Nanobody variants against the Barwin domain of pro-hevein

The target is the Barwin domain of pro-hevein from Hevea brasiliensis: GSASNVLATYHLYNSQDHGWDLNAASAYCSTWDANKPYSWRSKYGWTAFCGPVGAHGQSSCGKCLSVTNTGTGAKTTVRIVDQCSNGGLDLDVNVFRQLDTDGKGYERGHITVNYQFVDCGD

The starting nanobody, numbered sequentially along its chain, is: ELQLVESGGGLVQAGGSLTVSCAASGRISSLVYAGWSRQAPGKERELVAIIFRSGDIFYADTVKGRFTISRDNAKNTLYLQMNSLKPEDTAMYYCAAARDVDDRYKYWGQGTQVTVSG

This is the structural model for those sequences.
């Protein structure tokens, strides 16, 4: 599944700084994924998911999205670890900044993205 | 602690218009974002509209062109003007806000009912 022109905000997971610990982040998906190997938890940057295409809740936990910032063209892959209510994505701030190559999204608190569910390769 | 109180709901005929309001107990201009969601009986709650501190606005596709979100920072009030109402717009309408980037939609009002007949 894929979606275009979706709102993305950012959340201060700071996952690398906190050892990729889903319990410490109080992430919704931690109930099921907290004990996954470090290599799984740290493979991709993190996002919360509440977008218009794809199941909400547990069934999307651990799935991966290819995310493109429509304003800058920057792209990366993220793993769903959490829920949100903004109708789109809530990206770890480091992922957000990676996509926000002109810095304008960080100042405004949001970017517009396209996303596609992709195989995580694990 | 931020409190949100919705008002202005009611019964309206299809094709009609209605404005709902959300009074905030705190300074609305300092919120990272605020907006409206709705929930019809038997359905999941869905986003309707969001307004950011910057003034940027996003709408769900189902309401785009018919609904307008706005805010009055002096009155600490968020508005949703709904035009060209359809029976499928019938729902409980909730105001919600994020005070900080980490709050997400932590603060929710109790809702105001909008019923579209005909």
């Amino acid at each position: 599944g894929s979606a275009s022109n979706v709102l993305a905000t950012y959340h201060l997971y700071n996952s690398q700084d906190h050892g990729w610990d889903l319990n410490a982040a109080s992430a919704y998906c931690s109930t099921w994924d907290a004990n996954k190997p470090y290599s799984w938890r740290s493979k991709y940057g993190w996002t919360a998911f509440c977008g218009p295409v794809g199941a909400h809740g547990q069934s999307s936990c651990g799935k991966c999205l290819s995310v493109t910032n429509t304003g800058t063209g920057a792209k990366t892959t993220v793993r769903i670890v959490d829920q949100c209510s903004n109708g789109g994505l809530d990206l770890d701030v480091n992922v957000f900044r990676q996509l926000d190559t002109d810095g304008k999204g960080y100042e405004r608190g949001h970017i517009t993205v396209n996303y596609q569910f992709v195989d995580c390769g694990d | 602690e931020l409190q949100l109180v919705e008002s202005g709901g009611g019964l309206v005929q299809a094709g009609g218009s209605l404005t709902v309001s959300c009074a905030a107990s705190g300074r609305i201009s300092s919120l990272v974002y605020a907006g409206w969601s709705r929930q019809a009986p038997g359905k999941e709650r869905e986003l309707v509209a969001i307004i950011f501190r910057s003034g940027d606005i996003f709408y769900a596709d189902t309401v785009k062109g018919r609904f307008t979100i706005s805010r009055d920072n002096a009155k600490n009030t968020l508005y949703l003007q709904m035009n060209s109402l359809k029976p499928e717009d019938t729902a409980m309408y909730y105001c919600a806000a994020a005070r900080d980037v980490d709050d997400r939609y932590k603060y929710w009002g109790q809702g105001t009912q909008v019923t579209v007949s005909g």

All structures here are models, and every effect on binding is computed rather than measured.

1. Arg104Gln, in the binder's CDR3 loop, ranks worse than the starting design. Arginine forms salt bridges with target Asp82 and Asp90 and hydrogen bonds to Tyr13 and the Gln83 backbone. Glutamine, shorter and neutral, engages only target His11. Giving up the charge pairing probably accounts for the drop, and the starting design remains the incumbent, the best so far.

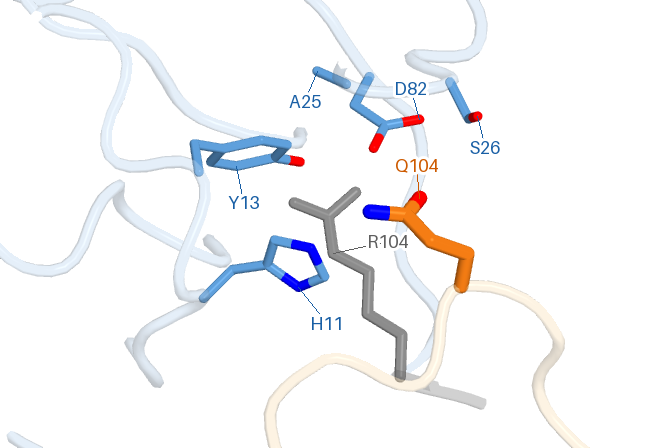
Arg104Gln, with the old side chain in gray overlaid on the new pose, the new one in orange, and target residues including His11, Tyr13 and Asp82 in blue. In every panel, a dashed line is a polar contact in that particular model; the text follows the consensus of the predictions, so the two can differ.

2. With Tyr33Arg + Val101His + Arg104Met + Tyr105Phe, predicted affinity rises slightly, making this the incumbent. Like valine, His101 lies against target Tyr10 and Leu12, but it adds a hydrogen bond to Tyr10 and a backbone-to-backbone one with Leu12. Met104 trades arginine's polar network for packing against target Thr9, Ser85, Asn86 and Asp90. Binder position 33 only grazes target Thr9 before and after, while position 105 loosens its contact with Ser85. The new contacts may offset the lost salt bridges, though no single change can be credited.

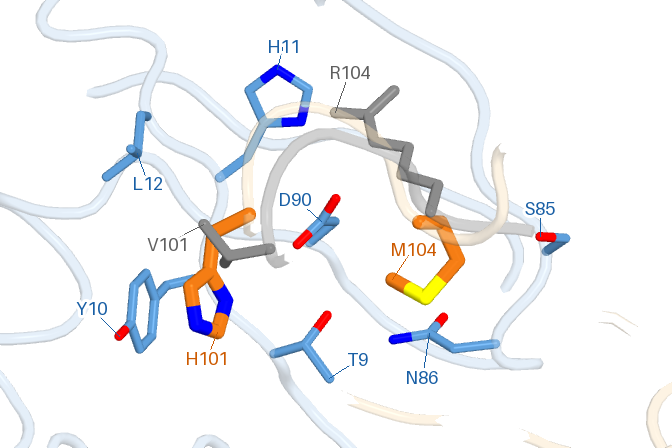
Arg104Met and Val101His, with target residues including Tyr10, Leu12, Ser85 and Asp90.

3. His101Tyr + Asp102Ser + Met104Tyr lowers predicted affinity and is set aside. Tyr101 keeps the packing and backbone bond of histidine but loses the hydrogen bond to target Tyr10. Ser102 preserves a backbone bond to target His11, and Tyr104 meets the same residues as methionine. The missing bond may matter, as may the stiffer, bulkier side chain at 104.

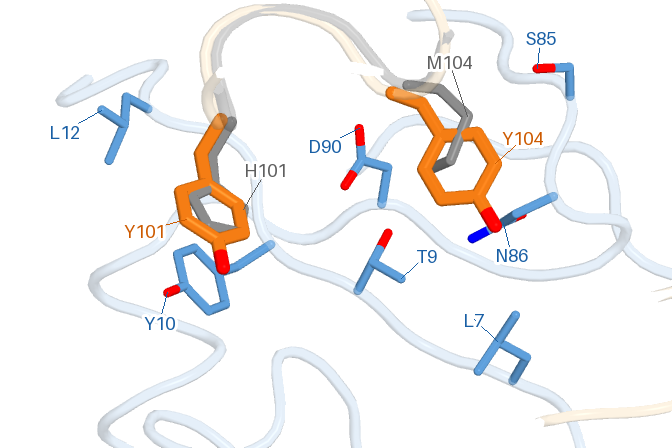
Met104Tyr and His101Tyr, with target residues including Tyr10, Leu12, Asn86 and Asp90.

4. Computed binding goes down with Ile50Val + His101Pro + Phe105Leu, so the incumbent stays. Proline has no backbone NH to donate, and position 101 loses its hydrogen bonds to target Leu12 and Tyr10, retaining only packing against Tyr10. In CDR2, the smaller Val50 no longer reaches target Asn86. Leu105 gains a backbone hydrogen bond to target Ser85, apparently too little to compensate.

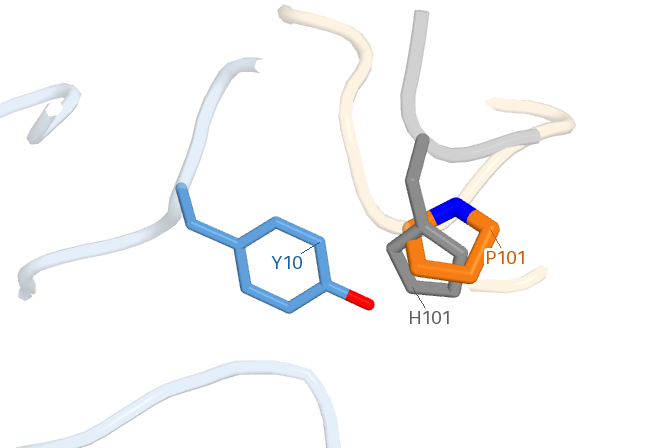
His101Pro beside target Tyr10, with the old binder overlaid on the new pose.

5. Phe58Trp, on its own, ranks far worse. In the incumbent, this CDR2 phenylalanine rests against target Leu7. The variant cannot be placed reliably on the target, so there are no new contacts to read. A reasonable inference is that the larger indole ring is hard to accommodate here, and phenylalanine is kept.

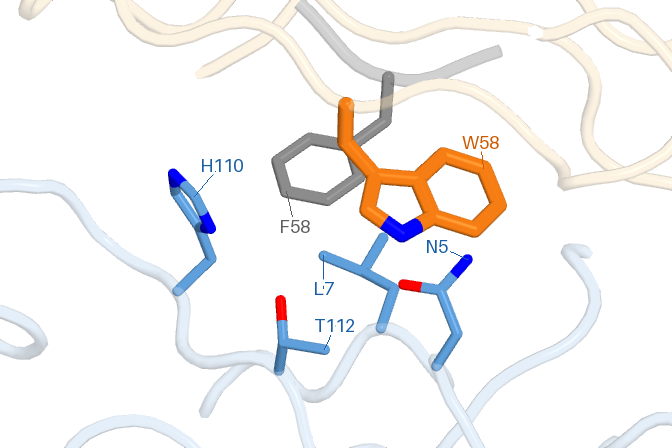
Phe58Trp, with target Asn5, Leu7, His110 and Thr112.

6. Predicted affinity falls for Phe58Tyr + His101Asn + Asp102Tyr, and the set is dropped. Tyr58 still touches target Leu7. Asn101 sits against target Tyr10 and Gly109 without histidine's hydrogen bonds, while Tyr102 adds packing with Tyr10 and Leu12 and a hydrogen bond to target Tyr106. Binder Phe52 also loses touch with target Thr9. With gains and losses mixed, the contacts do not identify the cause.

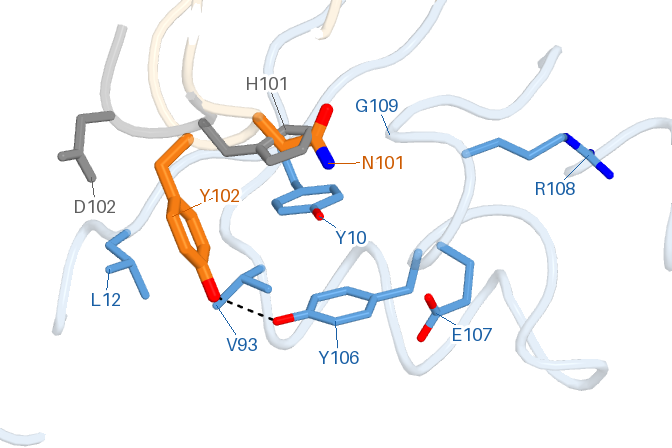
His101Asn and Asp102Tyr in overlay, with target residues including Tyr10, Leu12, Tyr106 and Gly109.

7. Leu31Ile + His101Ile + Asp102Tyr ranks slightly better and becomes the incumbent. Asp102 offered only a backbone hydrogen bond to target His11. Tyrosine keeps it, lays its ring against target Tyr10, Leu12 and Val93, and hydrogen bonds to Tyr106. Ile101 contacts target Tyr10 and Gly109 but gives up histidine's hydrogen bonds, and position 31 in CDR1 has no lasting contact in either form. Covering a largely hydrophobic patch with a ring plausibly helps, although this step does not isolate it.

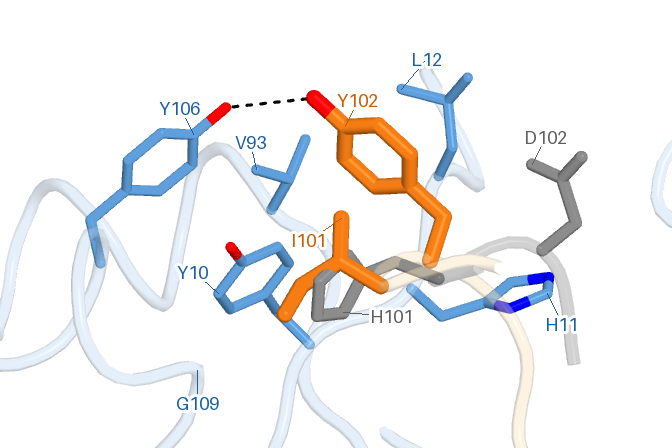
Asp102Tyr and His101Ile in overlay, with target residues including Tyr10, Leu12, Val93 and Tyr106.

8. Ile50Gln + Phe52His + Met104Ser sends computed binding sharply down and is discarded. In the incumbent, Ile50 meets target Asn86, Phe52 covers Leu7, Thr9 and His110, and Met104 lies along Ser85, Asn86 and Asp90. The variant yields no trustworthy complex. Each change replaces a hydrophobic side chain with a more polar one, which is costlier to bury, so any or all could be responsible.

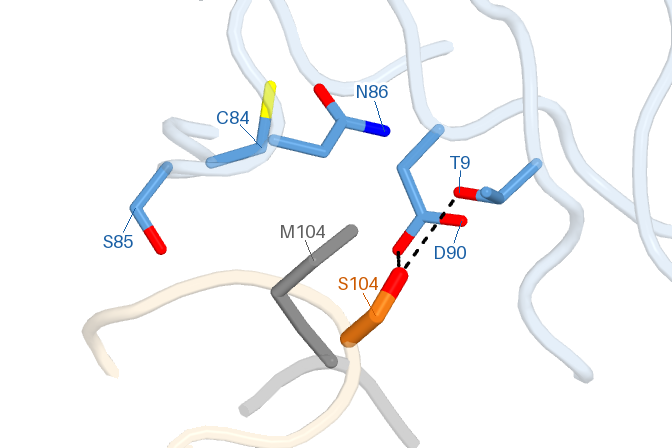
Met104Ser, with target Thr9, Cys84, Ser85, Asn86 and Asp90.

9. The combination Ile57Thr + Phe58Trp + Ile101Pro + Met104Arg ranks far worse than the incumbent. Arg104 regains the salt bridges to target Asp82 and Asp90, but the binder shifts on the target. Binder Ile50 leaves target Asn86, and framework Glu44 loses its hydrogen bond to target His56. Trp58 touches target Leu7 and Gly87, Pro101 keeps only Tyr10, and position 57 stays out of steady contact. Given step 5, tryptophan is the leading suspect.

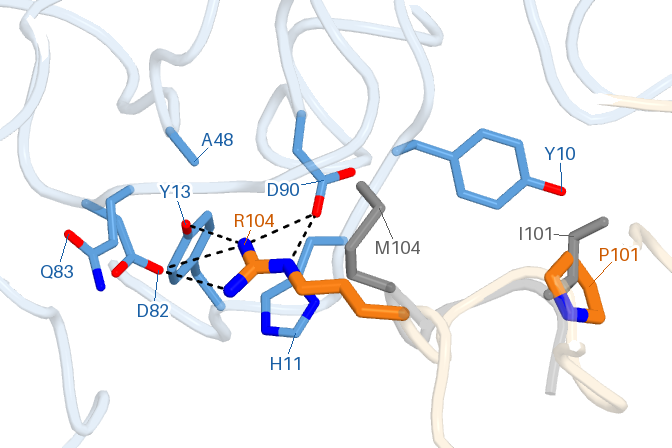
Met104Arg and Ile101Pro, with target residues including Tyr10, Tyr13, Asp82 and Asp90.

10. Ala34Met + Ile50Val + Met104Arg leaves predicted affinity about level, and the incumbent holds. Arg104 again pairs with target Asp82 and Asp90 and bonds to Tyr13 and the Gln83 backbone. Val50 loses target Asn86 and only brushes Leu7, while binder position 34 makes no stable contact before or after. Arginine and methionine may be comparably useful at 104, or a gain there may cancel a loss elsewhere.

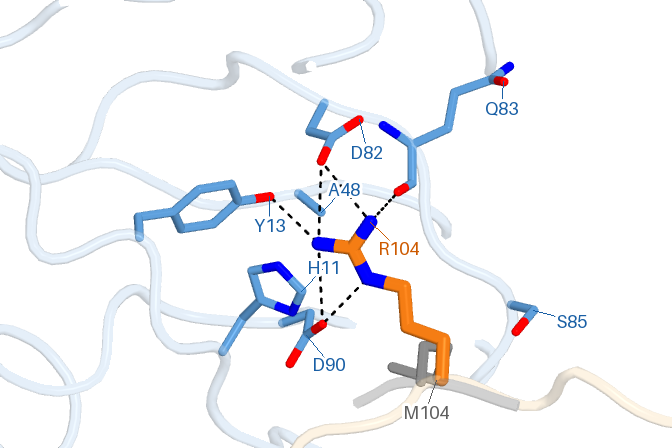
Met104Arg, with target residues including His11, Tyr13, Asp82 and Asp90.

11. For Arg33His + Asp56His + Met104Asn, predicted affinity falls steeply, and nothing is carried forward. The incumbent's Asp56 forms a salt bridge with target Arg108 and a hydrogen bond to His110, while its Arg33 leans on target Thr9. Histidine cannot supply aspartate's negative charge, and asparagine offers less nonpolar surface than methionine. These are only possible causes, since no dependable bound arrangement emerges.

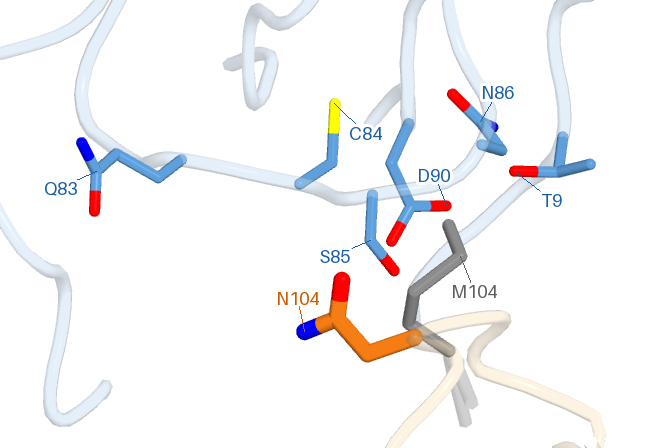
Met104Asn, with target residues including Ser85, Asn86 and Asp90.

12. Phe52Ser + Asp56Gln + Phe58Val + Tyr102Leu ranks far worse, leaving the incumbent in place. The set removes the binder's rings over target Leu7 and His110, the charge facing Arg108, and the tyrosine that reaches target Val93 and Tyr106. The variant's placement is too uncertain to interpret. Weakening CDR2 and CDR3 together probably leaves too little to anchor it.

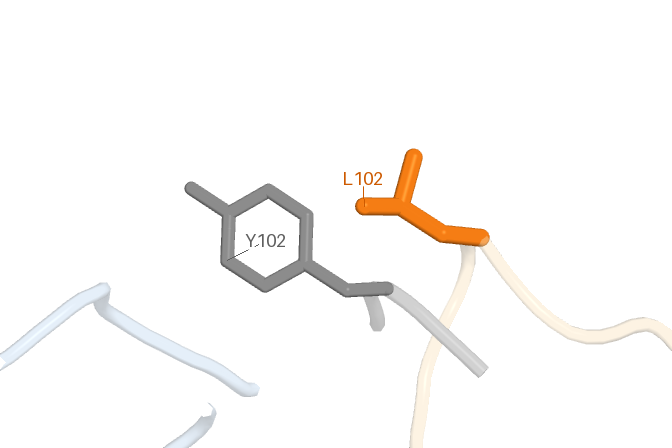
Tyr102Leu in overlay, with no target residue near enough to be drawn.

13. Computed binding goes up with Ile101Asn, which gives a new incumbent. Asparagine gives up isoleucine's contact with target Gly109, stays against Tyr10 and adds a hydrogen bond to it. Because the change comes alone, the gain belongs to it, and that bond is the likely reason. Asn101 lacked the bond in step 6, a design differing from this one only by Leu31 and Tyr58, so its benefit may depend on context.

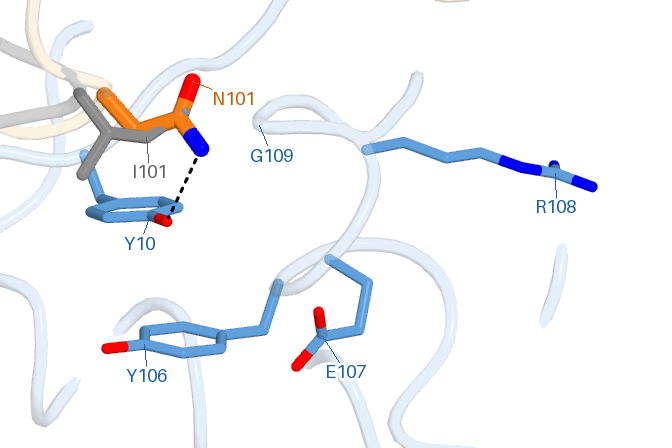
Ile101Asn, with target Tyr10, Tyr106, Glu107, Arg108 and Gly109.

14. Arg33Ala, in CDR1, brings a large fall in predicted affinity, so arginine stays. It only skims target Thr9 and Gly109, and alanine makes no lasting contact, so direct contacts hardly explain the size of the effect. The binder does shift, however: Asn101 loses target Tyr10, and Tyr102 loses its backbone bond to target His11. Arg33 may help hold CDR3 in position.

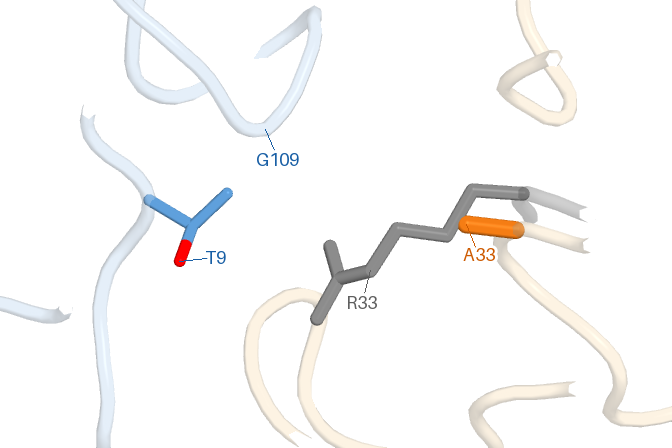
Arg33Ala, with target Thr9 and Gly109.

15. The single change Ile50Asn ranks far worse and is not kept. Isoleucine sits against target Asn86, whereas the asparagine variant has no reliably modelled binding mode. The two side chains are similar in size, which suggests that hydrophobic character or branched shape matters here, even opposite a polar target residue.

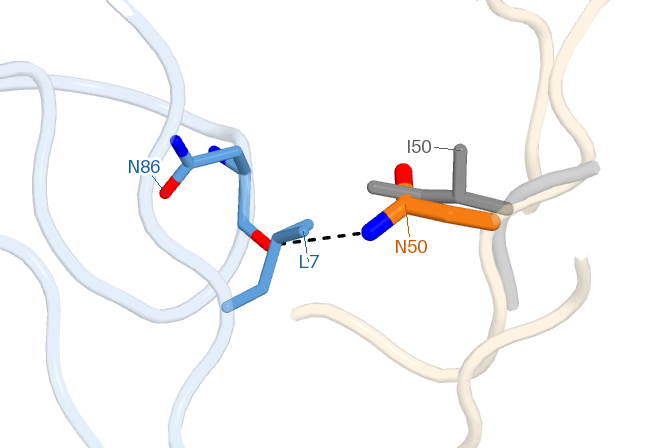
Ile50Asn, with target Leu7 and Asn86.

16. With Ile50Val + Phe58Trp + Asn101Pro + Met104Arg, computed binding drops a long way. Arg104 makes its salt bridges with target Asp82 and Asp90, and Trp58 keeps Leu7 while adding a hydrogen bond to the target's Asn5 backbone. Against that, Val50 loses target Asn86 and Pro101 loses the hydrogen bond to Tyr10. The contacts alone do not explain so large a fall, but it matches the other Trp58 variants.

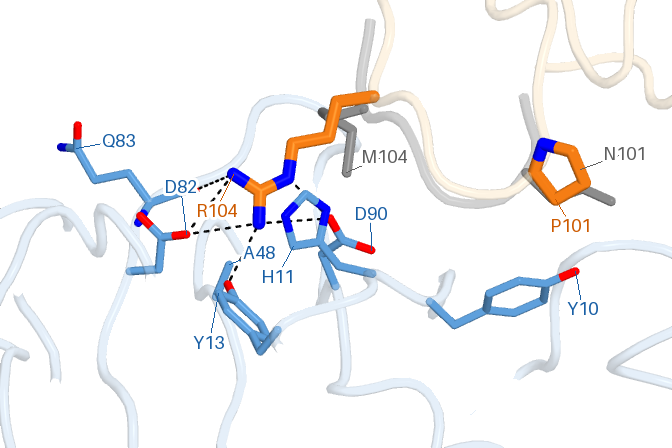
Met104Arg and Asn101Pro, with target residues including Tyr10, Tyr13, Asp82 and Asp90.

The best design overall is the incumbent from step 13, which ranks far better than the start and has a confidently predicted interface. It carries Leu31Ile + Tyr33Arg + Val101Asn + Asp102Tyr + Arg104Met + Tyr105Phe, and its sequence is: ELQLVESGGGLVQAGGSLTVSCAASGRISSIVRAGWSRQAPGKERELVAIIFRSGDIFYADTVKGRFTISRDNAKNTLYLQMNSLKPEDTAMYYCAAARDNYDMFKYWGQGTQVTVSG

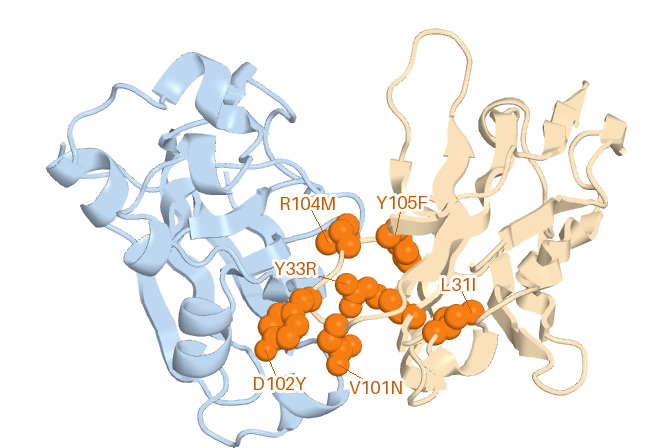
The final complex, with the target in pale blue, the binder in pale orange, and side chains that differ from the start as orange spheres.

The predictions favor a binder that grips this target with both CDR2 and CDR3. In CDR2, they favor hydrophobic Ile50 against target Asn86, Phe52 over target Leu7, Thr9 and His110, and Phe58 against Leu7, with Asp56 hydrogen bonding to target His110. The case for Phe52 and Asp56 rests on contacts and grouped changes only. The framework adds support, with Glu44 meeting target His56 and Leu47 meeting target Asn86 and Gly87.

In CDR3, the models favor asparagine at 101, hydrogen bonded to target Tyr10, and the best design spreads Tyr102 across target Tyr10, Leu12 and Val93. Position 104 appears to suit a long side chain, either methionine lying along target Ser85, Asn86 and Asp90 or arginine pairing with Asp82 and Asp90. In CDR1, Arg33 is worth keeping despite its light contact.

The clearest changes to avoid are tryptophan at 58, asparagine at 50, alanine at 33 and glutamine in place of Arg104, since each alone lowers predicted affinity. Proline at 101 and short polar residues at 104 also appear only in designs that rank worse, though always alongside other changes.